Client: The target is a bacterial peptidase, possibly just one domain of it: MKIGDIVSRKKYHQDIIFEVIDIQENICYLRGIEYRLIADSEIDDLELVQEKRVIEDVHLPQEKCLKGSVLHLDGDPSYLKMCMKKYQEYGIRAYGYYFKEEEFASKITNLLKKHNPHLLVITGHDALKKNGHKRNSQDYLHSLDFVEAIKKAREYQPDKDALVIFAGACQSYYELLVASGANFASSPSRKNIHALDPVIITTQIASTNIKEYVDLEKVIEKTSFKQLGVGGIDTRGVARNLYPR

The starting binder is a nanobody: QVQLQESGGGLVQAGGSLRLSCAASGRLDDLGAVGWFRQAPGKEREFVAAVNMVDDSTYYADSVKGRFTISRDNAKNTVFLQMNSLKPEDTAVYYCAGSRLFNVSPPPEDYDYWGKGTQVTVSS

Predicted starting complex, target first:
């Protein structure tokens, strides 16, 4: 077992594929390839993986329209790279920045002024700590960092139709993120989320006409754990039809 | 944090070639873009070339297109600038820079990490 190996955990029935990022004695430190999870495991509980899973692509409308633009802050540069490729594939103009989650609040106002996006993604890594209480904000690795960023963004733009916010990562404090000003957040049932789940949500909103409310059930259903992993509030689309057609 | 170190500068006659190297202490793949900038005496720092780390696309200032080539070696964690057909106006301190912006071509203000620079002098 060496750094860079692609592995899964036997104790969890090979549920998630990881990259080994560090090894200290018998403990490997792991970063999810497709899921936004940081974990550790004993070497004896790991097995090498030869095969990569693929998330199903989203089918976007093919109308002539001016799609919404995205500002995406991510705490993991590998996930950010995956997301930026998908925005490009979907024809969504996106500006992606890697910062540590605790830096987001200090950076976000200037970036919002610079890019004036229709959508904001605040994501990275998170987890409910071992023996943590899901209603105690201090028991999450990064949910409070996301909350601070959301609050700064809402100080800049309080109108939830003018700036649509997706916030959260694996096991994030869903209720607090929404209460702080997010339109969509992870995770109602404290599930892990796929690296691309924020892209699935935001690209559908970016492609929904400003005259329409987003079909929340359809948008959420396309994510990895559906309503268990992502939730939200009634949210208007941001795209504009281009005329003449 | 990523630390960047340039090498390969020096004195060359007009029409000659040099190859600059930018080595990183951290993973270059953790950056969205790596670029080269230059500053001649009494002038502002200007963009020369960049590689986007998301899709490997490359970008060049008009003044160097066709003469300079940016490339990377993932195994060596290094970015190179091959400078051919050098002119006296190419004389400058050349800086390697890295950006946290994962866009196609970050503007100069979005470069966060900078090397100390390496002198390139092109004699006539």
């Amino acid at each position: 077992m060496k750094i860079g190996d692609i592995v899964s955990r036997k104790k969890y029935h090979q549920d998630i594929i990881f990259e080994v990022i560090d090894i200290q004695e018998n403990i490997c430190y792991l970063r999810g390839i497709e899921y936004r999870l940081i974990a550790d495991s004993e070497i004896d509980d790991l097995e090498l993986v030869q095969e990569k899973r693929v998330i199903e692509d989203v089918h976007l409308p093919q109308e002539k329209c001016l799609k919404g633009s995205v500002l995406h802050l991510d705490g993991d540069p590998s996930y950010l790279k995956m997301c930026m490729k998908k925005y490009q594939e979907y024809g969504i103009r996106a500006y992606g920045y890697y910062f540590k989650e605790e830096e987001f609040a200090s950076k976000i106002t200037n970036l919002l002024k610079k890019h004036n996006p229709h959508l904001l993604v605040i994501t990275g890594h998170d987890a409910l700590k071992k023996n943590g209480h899901k209603r105690n904000s201090q028991d999450y690795l990064h949910s409070l960092d996301f909350v601070e960023a959301i609050k700064k963004a809402r100080e800049y733009q309080p109108d939830k139709d003018a700036l649509v916010i997706f916030a959260g990562a694996c096991q994030s404090y869903y209720e607090l993120l929404v209460a702080s000003g997010a339109n969509f957040a992870s995770s109602p049932s404290r599930k892990n989320i796929h690296a691309l789940d924020p892209v699935i949500i935001t690209t559908q909103i970016a492609s929904t006409n400003i005259k329409e409310y987003v079909d929340l059930e359809k948008v959420i259903e396309k994510t990895s754990f559906k309503q268990l992993g992502v939730g939200g509030i009634d949210t208007r689309g941001v795209a504009r039809n281009l005329y003449p057609r | 944090q990523v630390q960047l170190q340039e090498s390969g500068g020096g004195l060359v006659q007009a029409g000659g070639s040099l190859r600059l190297s930018c080595a990183a202490s951290g993973r270059l793949d953790d950056l969205g873009a790596v670029g080269w900038f230059r500053q001649a005496p009494g002038k502002e720092r200007e963009f020369v070339a960049a590689v986007n780390m998301v899709d490997d696309s490359t970008y060049y200032a008009d003044s160097v297109k066709g003469r300079f080539t940016i490339s990377r070696d993932n195994a060596k964690n290094t970015v190179f600038l091959q400078m051919n057909s050098l002119k006296p106006e190419d004389t400058a301190v050349y800086y390697c820079a890295g950006s946290r912006l994962f866009n196609v071509s970050p503007p100069p203000e979005d470069y966060d990490y900078w090397g100390k620079g390496t002198q390139v002098t092109v004699s006539s």

Where does it sit?

Consultant: The site combines the target's strand residues R31 and Y95 through Y98 with its helical residues P77, S78, L80, K81, M84, K85, Q88, K114 and H115. Numbering is sequential along each chain, not an antibody scheme. All structures and binding effects here are computed, not measured in a laboratory. Each variant is compared with the template, the best design so far.

Client: What does F102G do in the binder's CDR3?

Consultant: It is predicted to bind far more weakly, with no reliable pose. F102 rests against the target's L80, K81, G96 and Y98 and makes a backbone hydrogen bond with G96. Glycine removes the ring and loosens the loop, probably costing it an anchor.

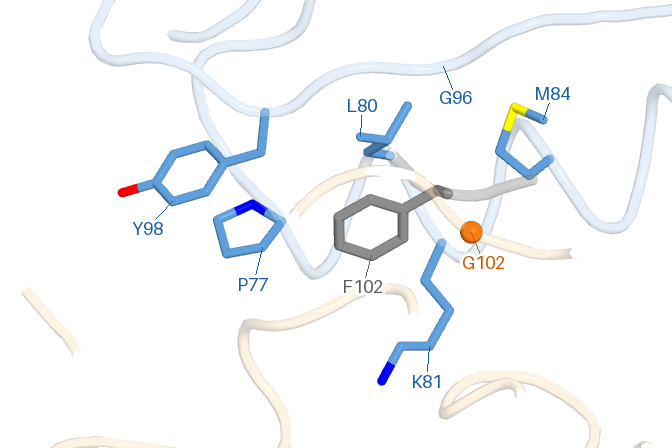
F102G laid onto the template's pose near target L80, K81, G96 and Y98, with the old side chain gray, the new one orange and target residues blue. Dashes in these pictures mark polar contacts in a single prediction; the text follows the consensus of the predictions, so the two can differ.

Client: And L101Y, next door?

Consultant: Computed binding drops sharply. L101 lies against the target's Y95 and Y97, whereas the tyrosine variant cannot be placed with confidence. This version of the loop may not accommodate the larger ring.

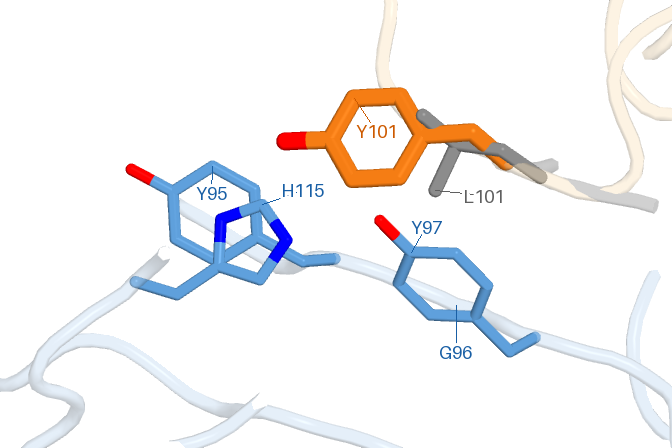
L101Y with target Y95, Y97 and H115.

Client: What about L101N together with A33Y in CDR1?

Consultant: The pair is expected to hurt badly, and the pose becomes uncertain. Asparagine offers the target's two tyrosines less nonpolar surface, while binder position 33, which had no steady contact, gains bulk. Either could be responsible.

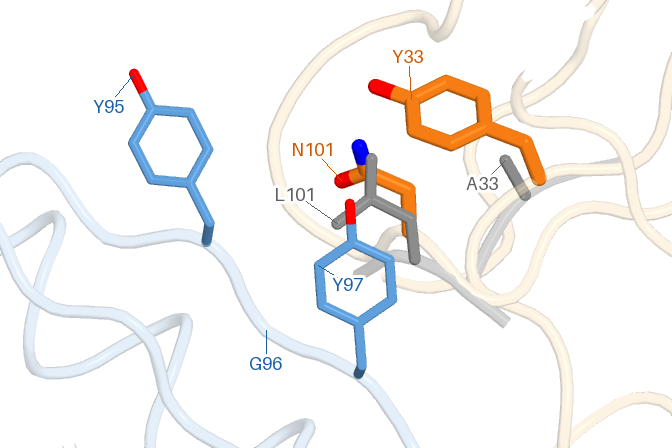
L101N and A33Y with target Y95 and Y97.

Client: How does F102L fare?

Consultant: It is predicted to destabilize the complex greatly, leaving no dependable pose. Leucine is still hydrophobic, so the surface around the target's L80, K81 and Y98 seems to need the size or flatness of a ring.

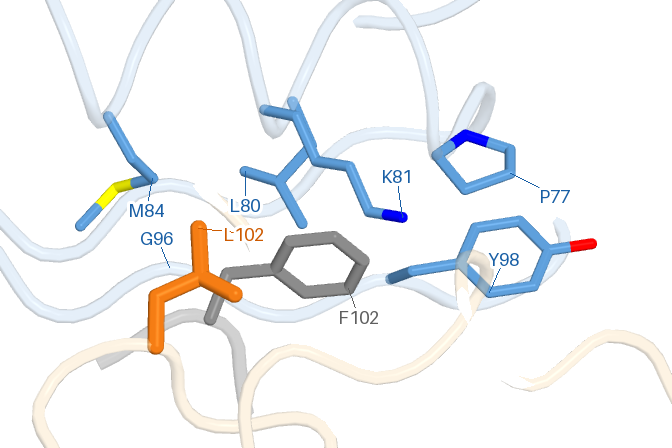
F102L with target L80, K81 and Y98.

Client: What happens with L101D?

Consultant: Computed binding goes down. Aspartate still touches the target's Y97 and hydrogen-bonds to it, but the Y95 contact disappears. The polar bond apparently does not repay the lost hydrophobic contact.

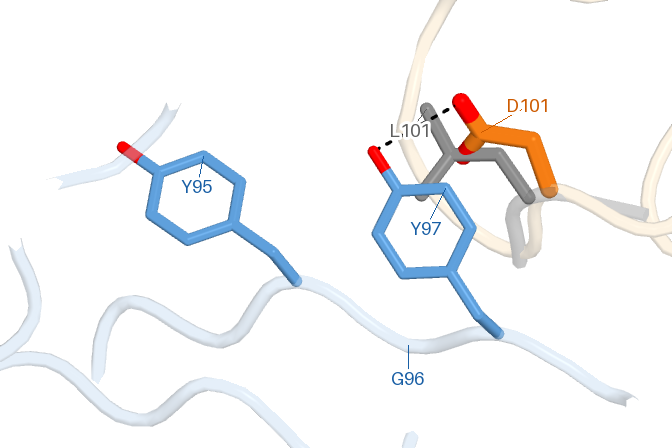
L101D with target Y95 and Y97.

Client: And L101G with M53W in CDR2?

Consultant: That variant is predicted to bind much more weakly, without settling into a clear pose. Glycine strips away the side chain facing the target's Y95 and Y97, and a bulky tryptophan replaces a methionine that only grazed its K81. Their effects cannot be separated.

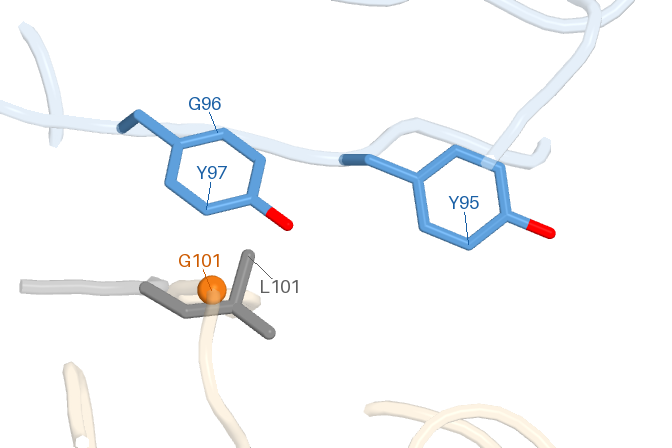
L101G with target Y95 and Y97.

Client: What does N103E do in CDR3?

Consultant: It is expected to hurt severely. The binder's N103 leans on the target's Y95, and with glutamate no trustworthy pose emerges. A longer, charged side chain may fit poorly beside that ring.

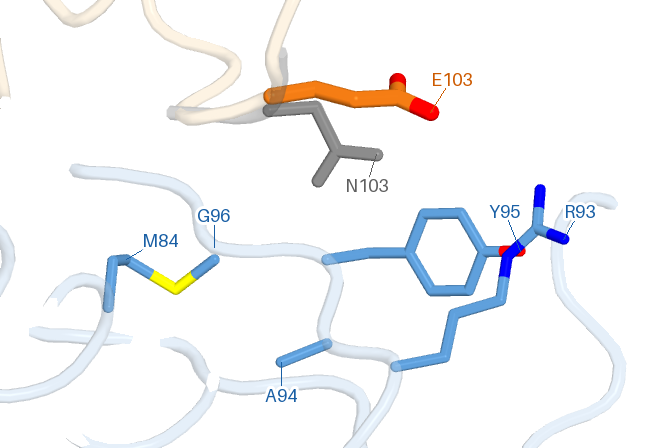
N103E with target M84, A94 and Y95.

Client: What about R100N with N103G?

Consultant: This variant is predicted to bind far more tightly and becomes the template. R100 lay against the target's F99 and formed a salt bridge with the target's E103, whereas N100 just brushes G96 through F99. G103 gives up Y95 and skims M84 and A94. Meanwhile, the binder's V54 gains contact with M84, and its V104 with Y95. Smaller residues may let the loop seat better, though neither change can be credited alone.

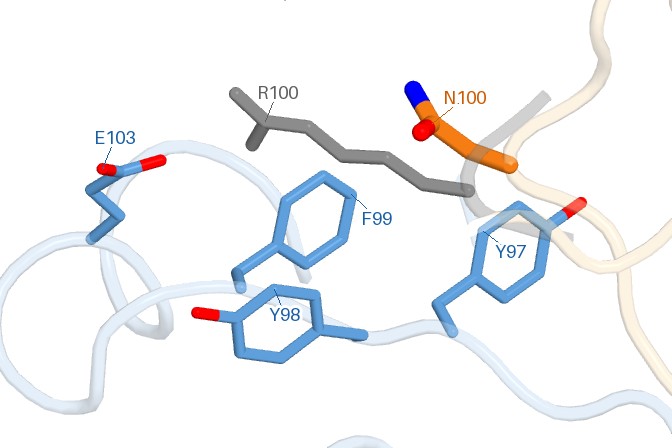
R100N with target Y97, Y98, F99 and E103.

Client: And D55E in CDR2 with D110A in CDR3?

Consultant: Computed binding falls steeply, and the placement is unreliable. D55 hydrogen-bonds to the target's Q88, and D110 forms a salt bridge with its K114. Lengthening one acid may spoil its geometry, and removing the other rules out its bridge. Either might explain the loss.

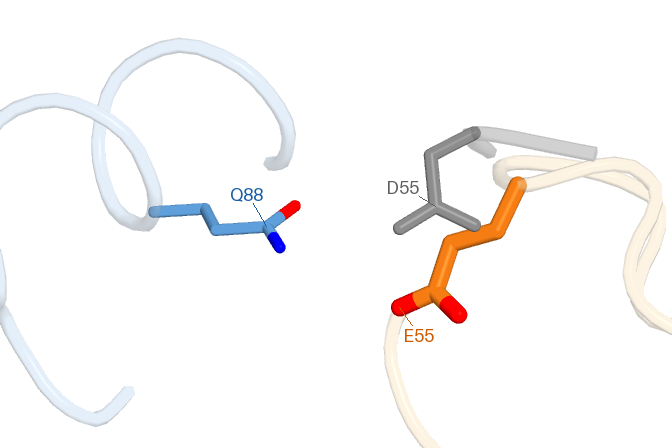
D55E with target Q88.

Client: How does L101Y do on this template?

Consultant: It is predicted to bind more weakly. Like leucine, tyrosine touches the target's Y95 and Y97. The binder's N100 gains contact and a backbone hydrogen bond with Y98, and F102 reaches P77. However, V54 loses M84 and V104 loses Y95, which may outweigh those gains.

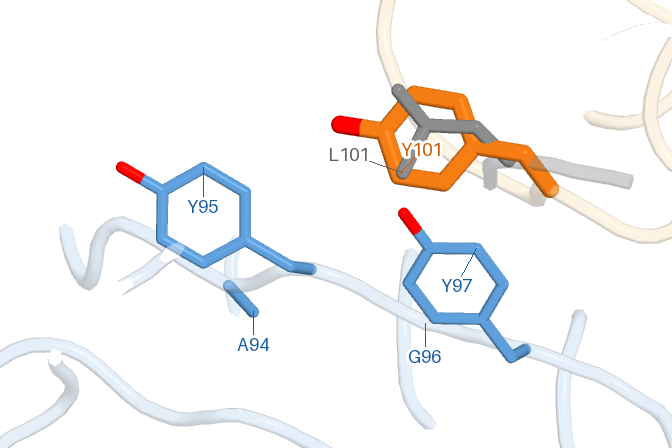
L101Y with target Y95, G96 and Y97.

Client: What about G103S with P106Y, both in CDR3?

Consultant: They are predicted to stabilize the complex, and this becomes the template. Neither new residue steadily touches the target, and glycine's light contacts with M84 and A94 vanish. Elsewhere, the binder's N100 gains a backbone hydrogen bond with Y98, F102 reaches P77, V54 meets K81, and framework R72 no longer sits near the like-charged K81. F102's packing against G96 and V104's against Y95 are lost. The benefit is probably indirect, through loop shape, and cannot be assigned to either change.

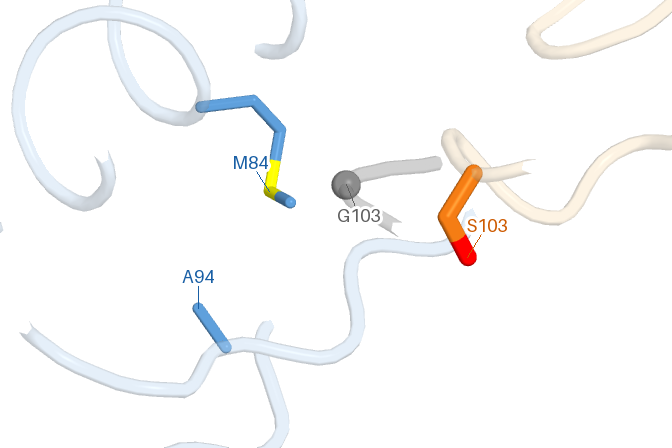
G103S with target M84 and A94.

Client: What does D30H do in CDR1?

Consultant: Computed binding is about the same, so the template stays. Histidine rests against the target's P77 as aspartate did. The binder's neighboring D29 loses its salt bridge with K81, at no apparent net cost.

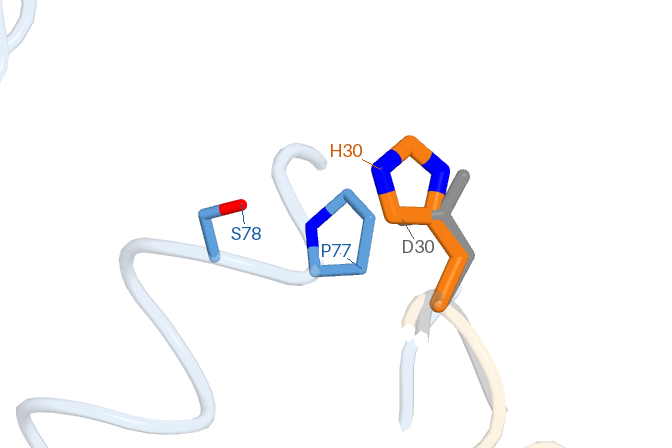
D30H with target P77 and S78.

Client: And D29E with F102D?

Consultant: They are predicted to destabilize the complex severely, with no convincing pose. D29 held the target's K81 through a salt bridge and a backbone hydrogen bond, and glutamate keeps the charge. F102D puts an acid where a ring met P77, L80, K81 and Y98. Given the other replacements of F102, it is the likelier cause, though this variant does not isolate it.

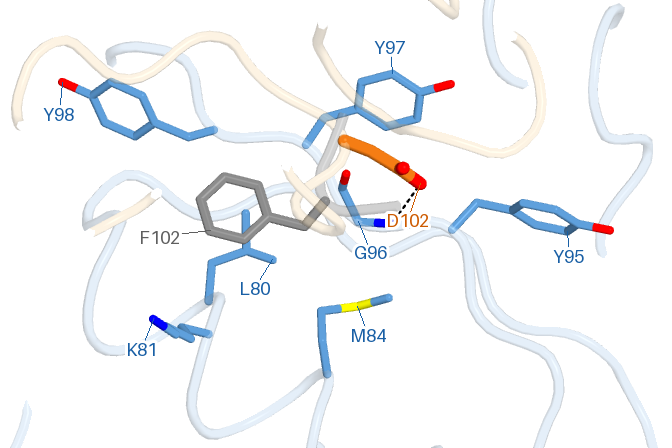
F102D with target L80, K81, G96 and Y98.

Client: How about D29Y?

Consultant: It is expected to make little difference and is not kept. Tyrosine retains the backbone hydrogen bond to the target's K81 and trades the salt bridge for packing against that lysine. The binder's M53 loses its backbone hydrogen bond to K81, and V54 its contact there. An acid seems optional at 29.

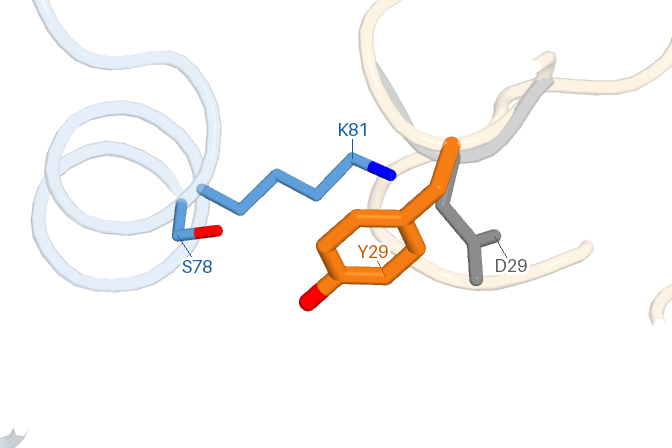
D29Y with target S78 and K81.

Client: What happens with L101S and D110Y?

Consultant: Computed binding goes far down, and the pose is in doubt. Serine offers little to the target's Y97, which leucine touched, and tyrosine cannot replace the salt bridge to its K114. The blame could lie with either or both.

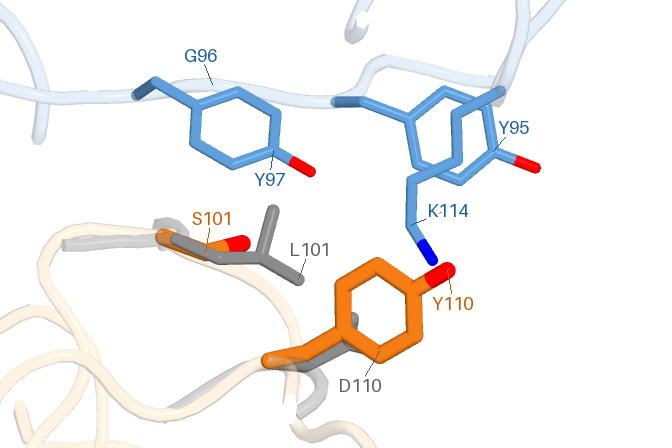
D110Y and L101S laid onto the template's pose, with target Y95, Y97 and K114.

Client: And D30S?

Consultant: It is predicted to bind about as tightly, so the template is unchanged. Serine also touches the target's P77, while the binder's D29 loses both its bonds to K81. Those bonds appear to contribute little on balance.

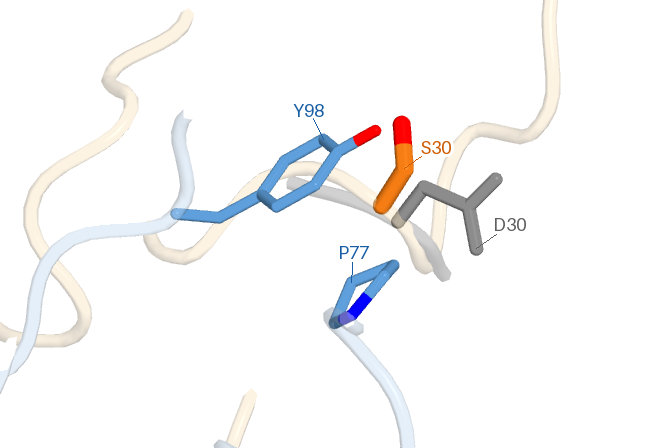
D30S with target P77 and Y98.

Client: What does L101Y do with S103 and Y106 in place?

Consultant: It is predicted to bind more tightly and is carried forward. In this template leucine touches only the target's Y97, while tyrosine spans both Y95 and Y97, although the binder's V54 loses K81. In the earlier templates leucine already reached both rings, which may be why tyrosine pays off only here.

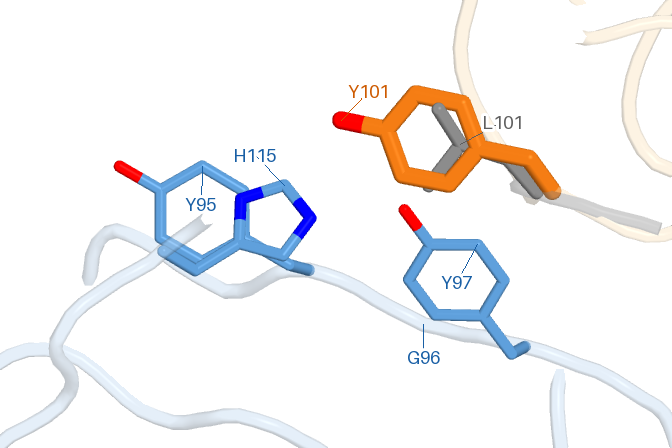
L101Y with target Y95, Y97 and H115.

Client: Which design is best overall?

Consultant: That one, carrying R100N, L101Y, N103S and P106Y. It is predicted to bind far more tightly than the start, with a confidently modelled interface.

Its sequence is: QVQLQESGGGLVQAGGSLRLSCAASGRLDDLGAVGWFRQAPGKEREFVAAVNMVDDSTYYADSVKGRFTISRDNAKNTVFLQMNSLKPEDTAVYYCAGSNYFSVSYPPEDYDYWGKGTQVTVSS

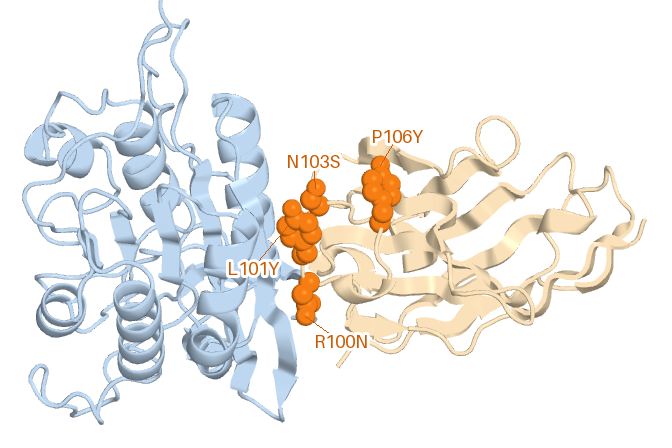
The whole final complex, with the target pale blue, the binder pale orange and side chains that differ from the start as orange spheres.

Client: So what does this target want from a binder?

Consultant: The predictions favor a CDR3 lying along the target's Y95 to Y98 strand, with backbone hydrogen bonds from binder position 100 to Y98 and from 102 to G96. At 102 they favor phenylalanine, against the target's P77, L80 and K81. At 101 they favor a sizable, largely nonpolar side chain across Y95 and Y97, leucine or tyrosine depending on the surrounding loop. Asparagine at 100, glycine or serine at 103 and tyrosine at 106 appear in favored designs, but only as parts of paired changes.

Around that core, the binder's V54 covers M84 and K85. Its D55 and D110, which pair with Q88 and K114, seem worth keeping, though neither is changed alone. Positions 29 and 30 look tolerant. The predictions argue against losing the ring at 102, placing small or charged residues at 101, and putting glutamate at 103.